The starting design was a 63-residue minibinder that laid two helices against a largely helical face of its target, an acyl carrier protein from the PVC group.

Target sequence: MTEEKLESRLKKMVVRRLFMKIDPDSIDAGKSLVDDYGVDSVSLLELVVGLEEEFGIKVEDQEFDVNNFRTIEALAEFVRSKQQPS

Starting binder: MSEREREELKLEEFERFLIALGEYVERRVERELPGGSPEERRELARRLRSLAYKFFLALLEEQ

Backbone model:
């Protein structure tokens, strides 16, 4: 999946799962979901669950660091890192 | 804002977090473990609370 399509898909997921009343395309991928869009800690947990369900990945407990999920860019990097074969 | 007022706001945030977390955990457990055993339901709930608490503490420290 290309980076452009991944970020667009993630913006849609965030809006859908958190029931946000904004256009997904209006989300700035580099801005903090917490500081700039008001996402709280329980909502961040829902987004992590969403990543697991949407992308078929598993987030391990040691990977549960808010900085991995604070921006659309961070979410995309995390997904890419989990989809690489090891 | 006084130190006392700042502490009262943090307590209010924590109380709202606990309420939201309880509601979220209930919905999630029912969605993922419909008819699950009490032990399975408690384990999922515990994991969700632990993870949410990590996020809450991290965000609180940024104040």
């Amino acid at each position: 999946m290309t980076e452009e399509k991944l970020e667009s898909r993630l913006k849609k997921m965030v809006v859908r799962r958190l029931f946000m009343k904004i256009d997904p395309d209006s989300i700035d991928a580099g801005k903090s979901l917490v500081d700039d869009y008001g996402v709280d800690s329980v909502s961040l947990l829902e987004l992590v669950v969403g990543l697991e369900e949407e992308f078929g990945i598993k987030v391990e407990d040691q990977e549960f660091d808010v900085n991995n999920f604070r921006t659309i860019e961070a979410l995309a990097e995390f997904v890419r890192s989990k989809q690489q074969p090891s | 804002m006084s130190e006392r007022e700042r502490e009262e706001l943090k307590l209010e945030e924590f109380e709202r977090f606990l309420i939201a977390l309880g509601e979220y955990v209930e919905r999630r457990v029912e969605r993922e473990l419909p008819g699950g055993s009490p032990e399975e339901r408690r384990e999922l709930a515990r994991r969700l609370r632990s993870l949410a608490y990590k996020f809450f503490l991290a965000l609180l420290e940024e104040q």

Structures and outcomes alike were computed rather than measured, with each mutation's effect inferred from a predicted complex.

On binder helix 2, F55 nestled among target S41, L44, L45, V48, F64, V66 and F69, a mostly hydrophobic patch. Binder L48, L51, A58 and L59 made contacts around it. On helix 1, F17 rested on target V42, while Y24 covered target V42 and L45 and hydrogen-bonded to E46. Salt bridges joined binder R28 and R31 to target E53, binder R47 to target D61, and binder E62 to target R70. This design was the first reference, meaning the best design so far, from which each variant was made and against which it was judged.

## Variant 1: E32D/E62R

I'd call E32D/E62R a loser for predicted binding. Binder E32 had sat near the like-charged target E53, and aspartate kept that charge. Binder E62 had paired with target R70, which arginine might repel. The variant could not be placed reliably, so this remained an inference, and the reference stood.

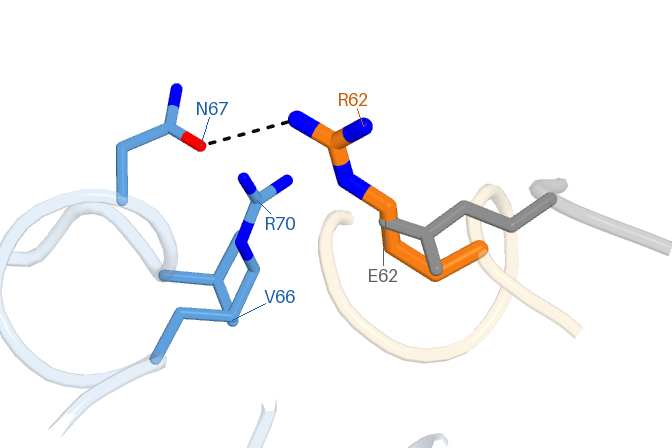
Binder E62R beside target V66, N67 and R70, with the old side chain gray, the new one orange and target residues blue. Only one of the repeated predictions is pictured each time, with dashes for its possible hydrogen bonds; some don't hold up in repeat predictions, and the text doesn't count them.

## Variant 2: Y24N/A52R

For Y24N/A52R, predicted binding deteriorated sharply, and neither mutation was kept. No dependable pose emerged. Asparagine was probably too short to replace the Y24 ring against target V42, L45 and E46. Arginine may also have crowded target S41 and L45, which binder A52 had only grazed.

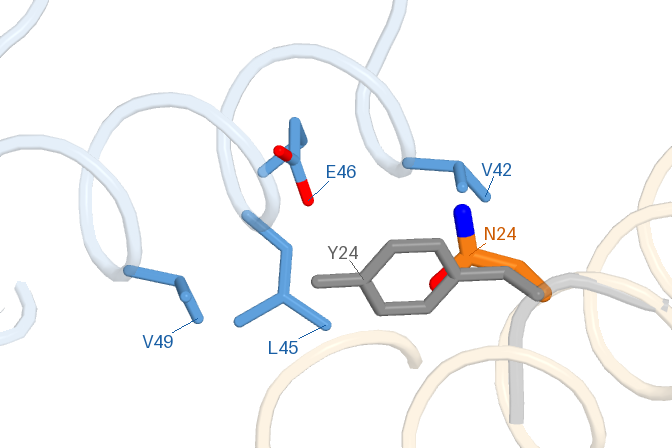
Binder Y24N, laid onto the reference pose, with target V42, L45, E46 and V49.

## Variant 3: A52G/F55L

Once A52G/F55L was introduced, the modelled interaction strengthened greatly, and this became the reference. Binder L55 kept target L44, L45, F64 and V66 but gave up S41, V48 and F69, while binder G52 merely brushed target L45. Elsewhere, binder F17 gained contact with target S41, and binder K54 with target F64. Trimming bulk may have let the helices settle differently, though neither mutation could be credited alone.

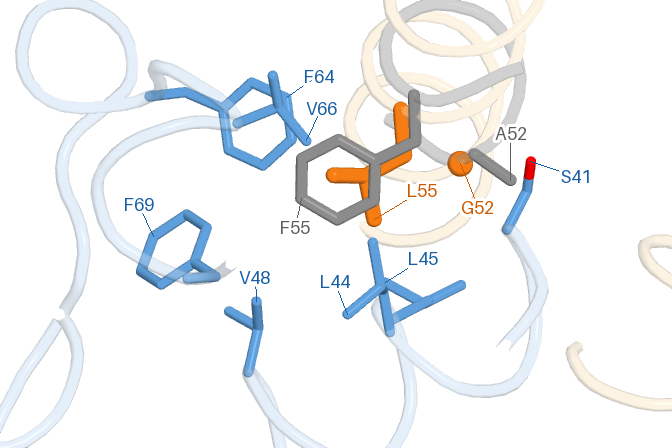
Binder A52G/F55L with target S41, L44, L45, V48, F64, V66 and F69.

## Variant 4: L55Y/F56Q

I'd call L55Y/F56Q a heavy loser for predicted binding, and it was dropped. Binder L55 had lain against target L44, L45, F64 and V66, and binder F56 against target S41. Both replacements added polar groups, which are costly to bury without partners, but there was no trustworthy pose to confirm that explanation.

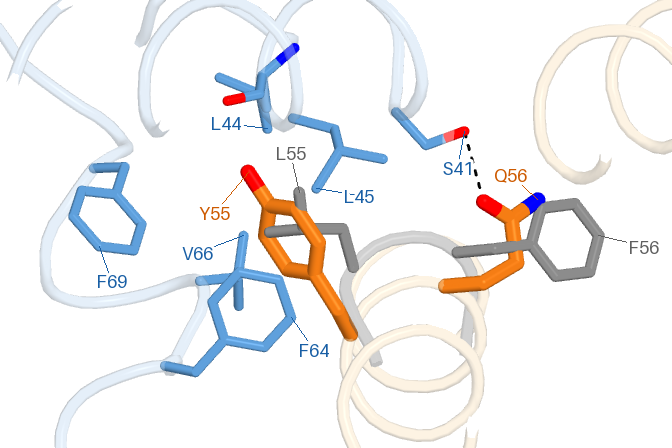
Binder L55Y/F56Q with target S41, L44, L45, F64, V66 and F69.

## Variant 5: L21V/L55M

For L21V/L55M, computed binding fell steeply, leaving the reference unchanged. Binder V21 skimmed target V42 and L45, as leucine had. Binder M55 reached target S41 and F69 but lost L45. Binder Y24 and L59 also picked up target V49 and L44, respectively, so the contacts did not readily explain so large a fall.

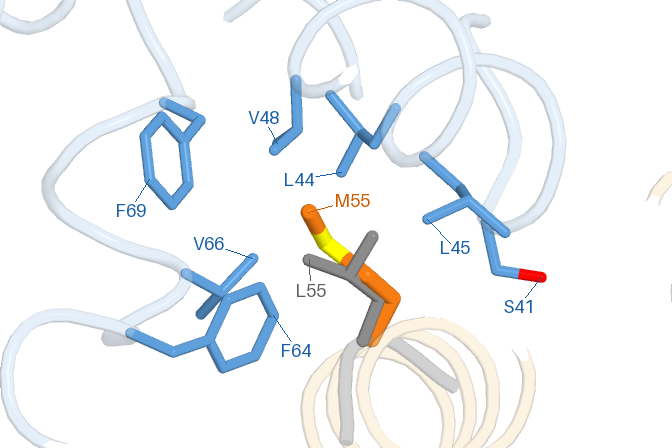
Binder L55M among target S41, L44, L45, V48, F64, V66 and F69.

## Variant 6: K54Y/L59H

With K54Y/L59H in place, the predicted interaction weakened greatly, and the reference stayed. Binder Y54 lost the lysine's contact with target F64. Binder H59 kept target V34 and S41, added D40 and L44, and hydrogen-bonded to the target backbone at V39 and S41. The pose shifted, however. Binder E13 bonded to target S41 but approached the like-charged D40, and binder Y24 lost target V42 and E46. The new hydrogen bonds apparently did not repay those costs.

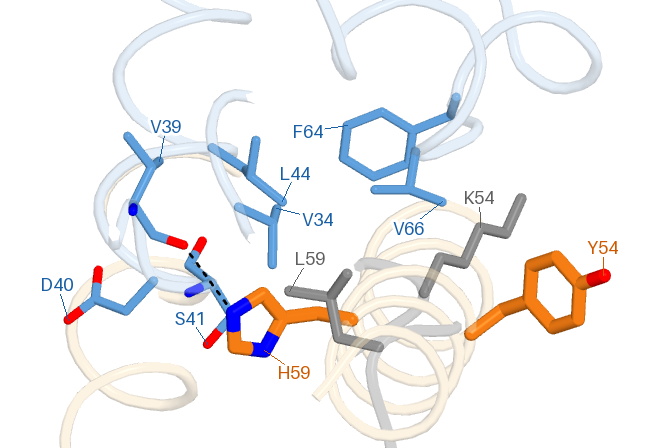
Binder K54Y/L59H with target V34, V39, D40, S41, L44, F64 and V66.

## Variant 7: Y24W/R47Q

I'd rate Y24W/R47Q a large loss for predicted binding, and it was set aside. Binder W24 touched target L45 and V49 but lost V42 and the hydrogen bond to E46. In the reference, binder R47 had formed a salt bridge with target E52 and bonded to the target V59 backbone; the shorter, neutral glutamine held no lasting contact. Binder L51 also lost target L45, and binder K54 lost target F64. Either mutation could have been responsible.

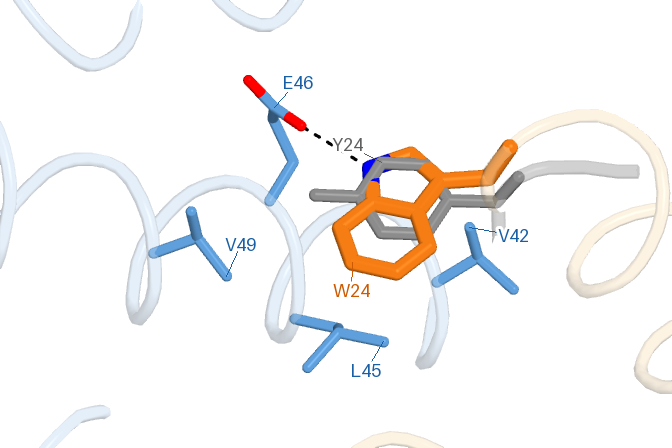
Binder Y24W with target V42, L45, E46 and V49.

## Variant 8: L48S/L51K

For L48S/L51K, expected binding deteriorated severely, so the reference remained. Binder L51 had rested on target L45 and F64, whereas K51 lay against target D61 and F64. Binder position 48 traded a faint touch on target L45 and V49 for one on D61. The binder shifted, with the same changes at its E13 and Y24 as in variant 6. Polar side chains plausibly suited this hydrophobic stretch poorly.

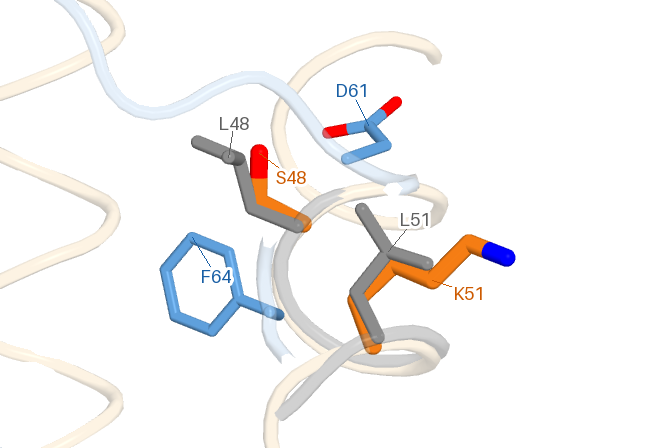
Binder L48S/L51K, with the old binder laid onto the new pose, beside target D61 and F64.

## Variant 9: R47P/F56L

Once R47P/F56L was introduced, the modelled interaction became far weaker, and the pair was discarded. The binder's placement was uncertain. Proline could not reproduce the bonds from binder R47 to target E52 and V59, and may have distorted helix 2. Shrinking binder F56 could also have disturbed its contact with target S41.

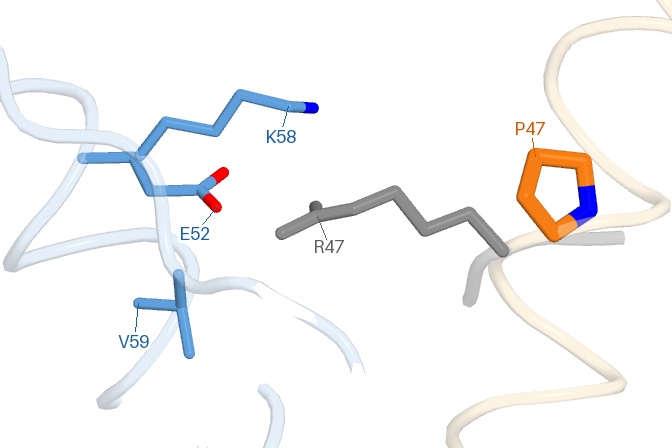
Binder R47P with target E52, K58 and V59.

## Variant 10: R28V/E32R

I'd call R28V/E32R a winner for predicted binding, and it became the reference, carrying A52G/F55L along. Binder V28 gave up the arginine's contact with target V49 and salt bridge to E53, but also removed a positive charge near target R17. Binder R32 replaced a like-charge encounter with target E53 by salt bridges to E52 and E53. Better charge matching probably outweighed the losses, which included binder F17's contact with target S41.

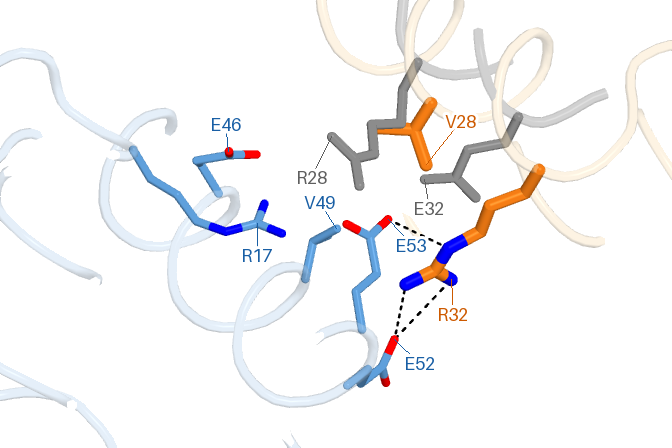
Binder R28V/E32R with target R17, E46, V49, E52 and E53.

## Variant 11: F17Y/Y24K

For F17Y/Y24K, predicted binding dropped sharply, and the reference held. Binder Y17 stayed on target V42. Binder K24 formed a salt bridge with target E46 but lost the tyrosine's packing across V42, L45, E46 and V49. A charge pair seemed a poor substitute for that broad surface, although the added hydroxyl at binder position 17 may also have mattered.

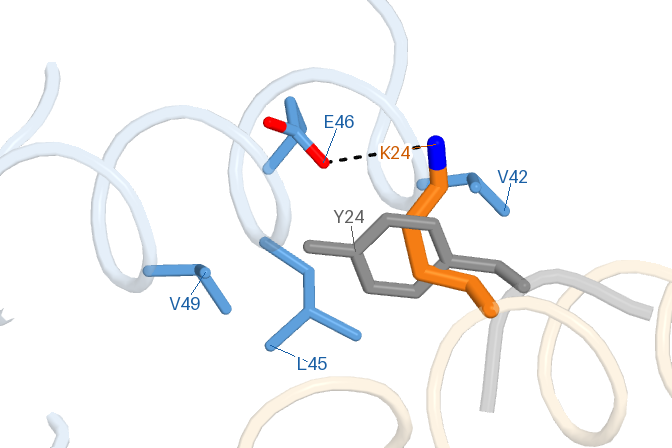
Binder Y24K with target V42, L45, E46 and V49.

## Variant 12: L55N/E62D

After L55N/E62D went in, the computed interaction weakened greatly, and neither mutation was retained. Binder N55 hydrogen-bonded to the target S41 backbone and touched L44 and F64, but lost L45 and V66. The shorter binder D62 hardly reached target R70, losing the salt bridge. An amide in a greasy patch and a broken ion pair were both plausible costs.

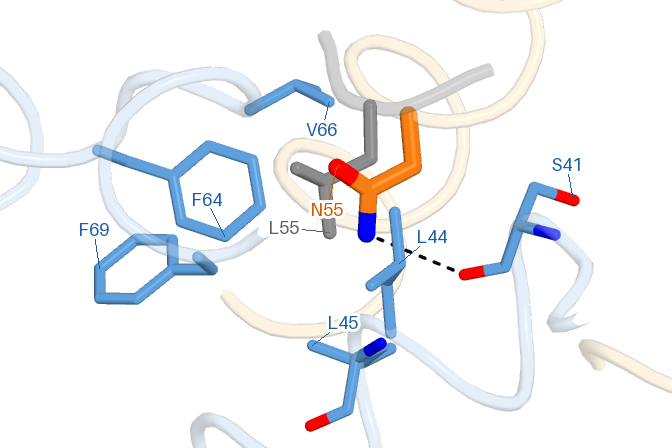
Binder L55N with target S41, L44, L45, F64, V66 and F69.

## Variant 13: F17W/R32N

I'd count F17W/R32N a loser for predicted binding, and it went no further. Binder W17 kept target V42 and added a hydrogen bond to S41. Binder N32 offered only a hydrogen bond to target E53, where arginine had paired with E52 and E53. Losing that charge may have outweighed the gains, including a new salt bridge from binder R31 to target E46.

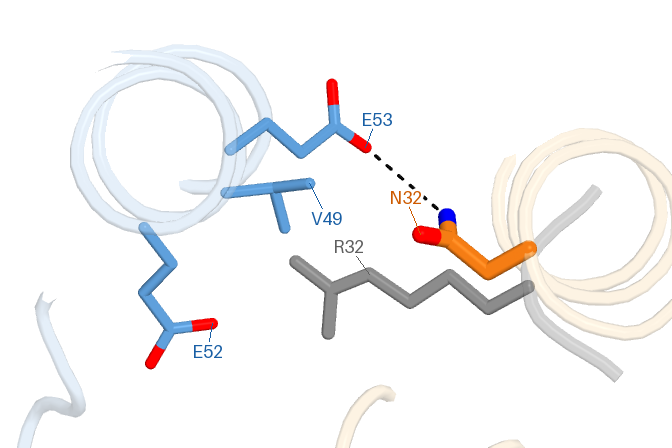
Binder R32N with target V49, E52 and E53.

## Variant 14: R32G/L55R

For R32G/L55R, modelled binding deteriorated greatly, and the reference was kept. Glycine had no side chain to pair with target E52 and E53, while arginine put a charge where binder L55 had met target L44, L45 and V66. Both were likely liabilities, though the pose was too uncertain to show new contacts.

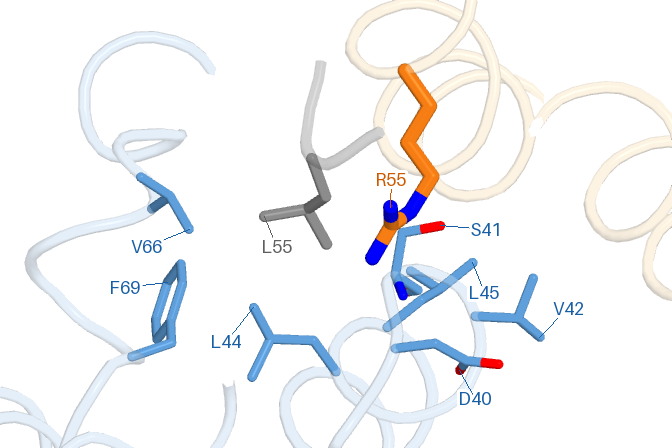
Binder L55R, laid onto the reference pose, with target D40, S41, V42, L44, L45, V66 and F69.

## Variant 15: E7A/L55F

Once E7A/L55F was introduced, the predicted interaction strengthened, and this became the reference. Binder position 7 made no stable target contact before or after. Binder F55 kept target L44, L45 and V66 and added S41, V48 and F69. Fuller packing was the visible explanation, although E7A could have acted through helix stability or overall charge. Phenylalanine's return suggested, without proving, that variant 3 had owed its gain to A52G.

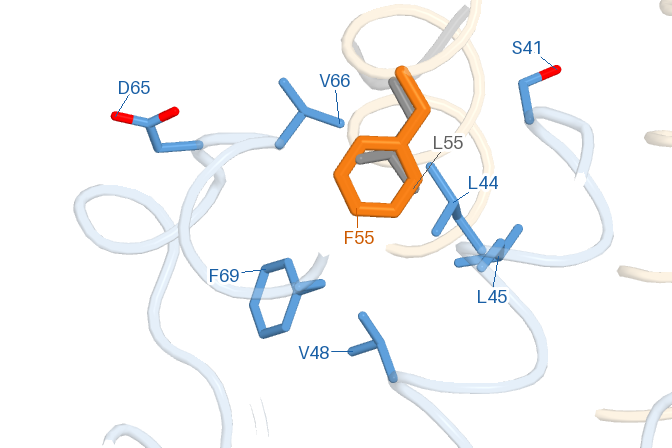
Binder L55F with target S41, L44, L45, V48, D65, V66 and F69.

## Variant 16: F17M/K54R

I'd call F17M/K54R a loser for expected binding, and it was not carried forward. Binder M17 only grazed target S41 and V42, where the ring had rested on V42. Binder R54 kept target F64 and added a hydrogen bond to its backbone, and binder L48 gained target L45. Looser packing at binder position 17 may have outweighed these additions.

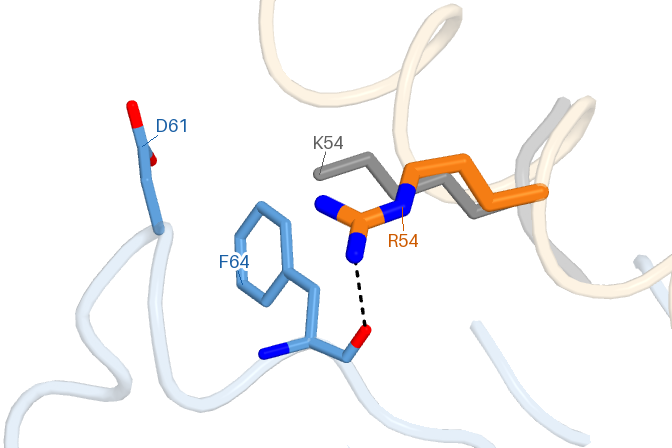
Binder K54R with target D61 and F64.

## The resulting design

The best design was variant 15, which differed from the start by E7A/R28V/E32R/A52G. Its interface was modelled with confidence, and its predicted binding was far better than the starting design's.

Final binder: MSERERAELKLEEFERFLIALGEYVERVVERRLPGGSPEERRELARRLRSLGYKFFLALLEEQ

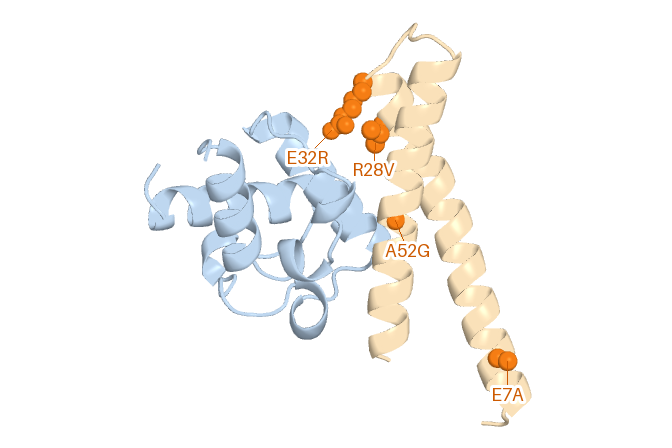
The whole final complex, with the target pale blue, the binder pale orange and side chains that differ from the start as orange spheres.

## What this target wanted

Because mutations always came in pairs, preferences at single positions remained inferences. The predictions favored a hydrophobic center on binder helix 2, with F55 against target L44, L45, V48, V66 and F69, supported by L51, A58 and L59. Leucine was also workable at binder position 55, and the best designs had glycine at 52. On helix 1, they favored phenylalanine at 17 over target V42, and tyrosine at 24, which combined broad packing with a hydrogen bond to target E46.

Around that center, the predictions favored long, charged side chains: binder R31, R32 and R47 facing target E52 and E53, binder E62 reaching target R70, and binder K54 lying along target F64.

They disfavored variants that put polar residues at binder positions 51 or 55, methionine at 55 or proline within helix 2, as well as those that replaced binder F17, Y24 or F56, or took the charge from R32 or R47. Extra hydrogen bonds did not improve predicted binding when they came at the expense of existing packing or salt bridges.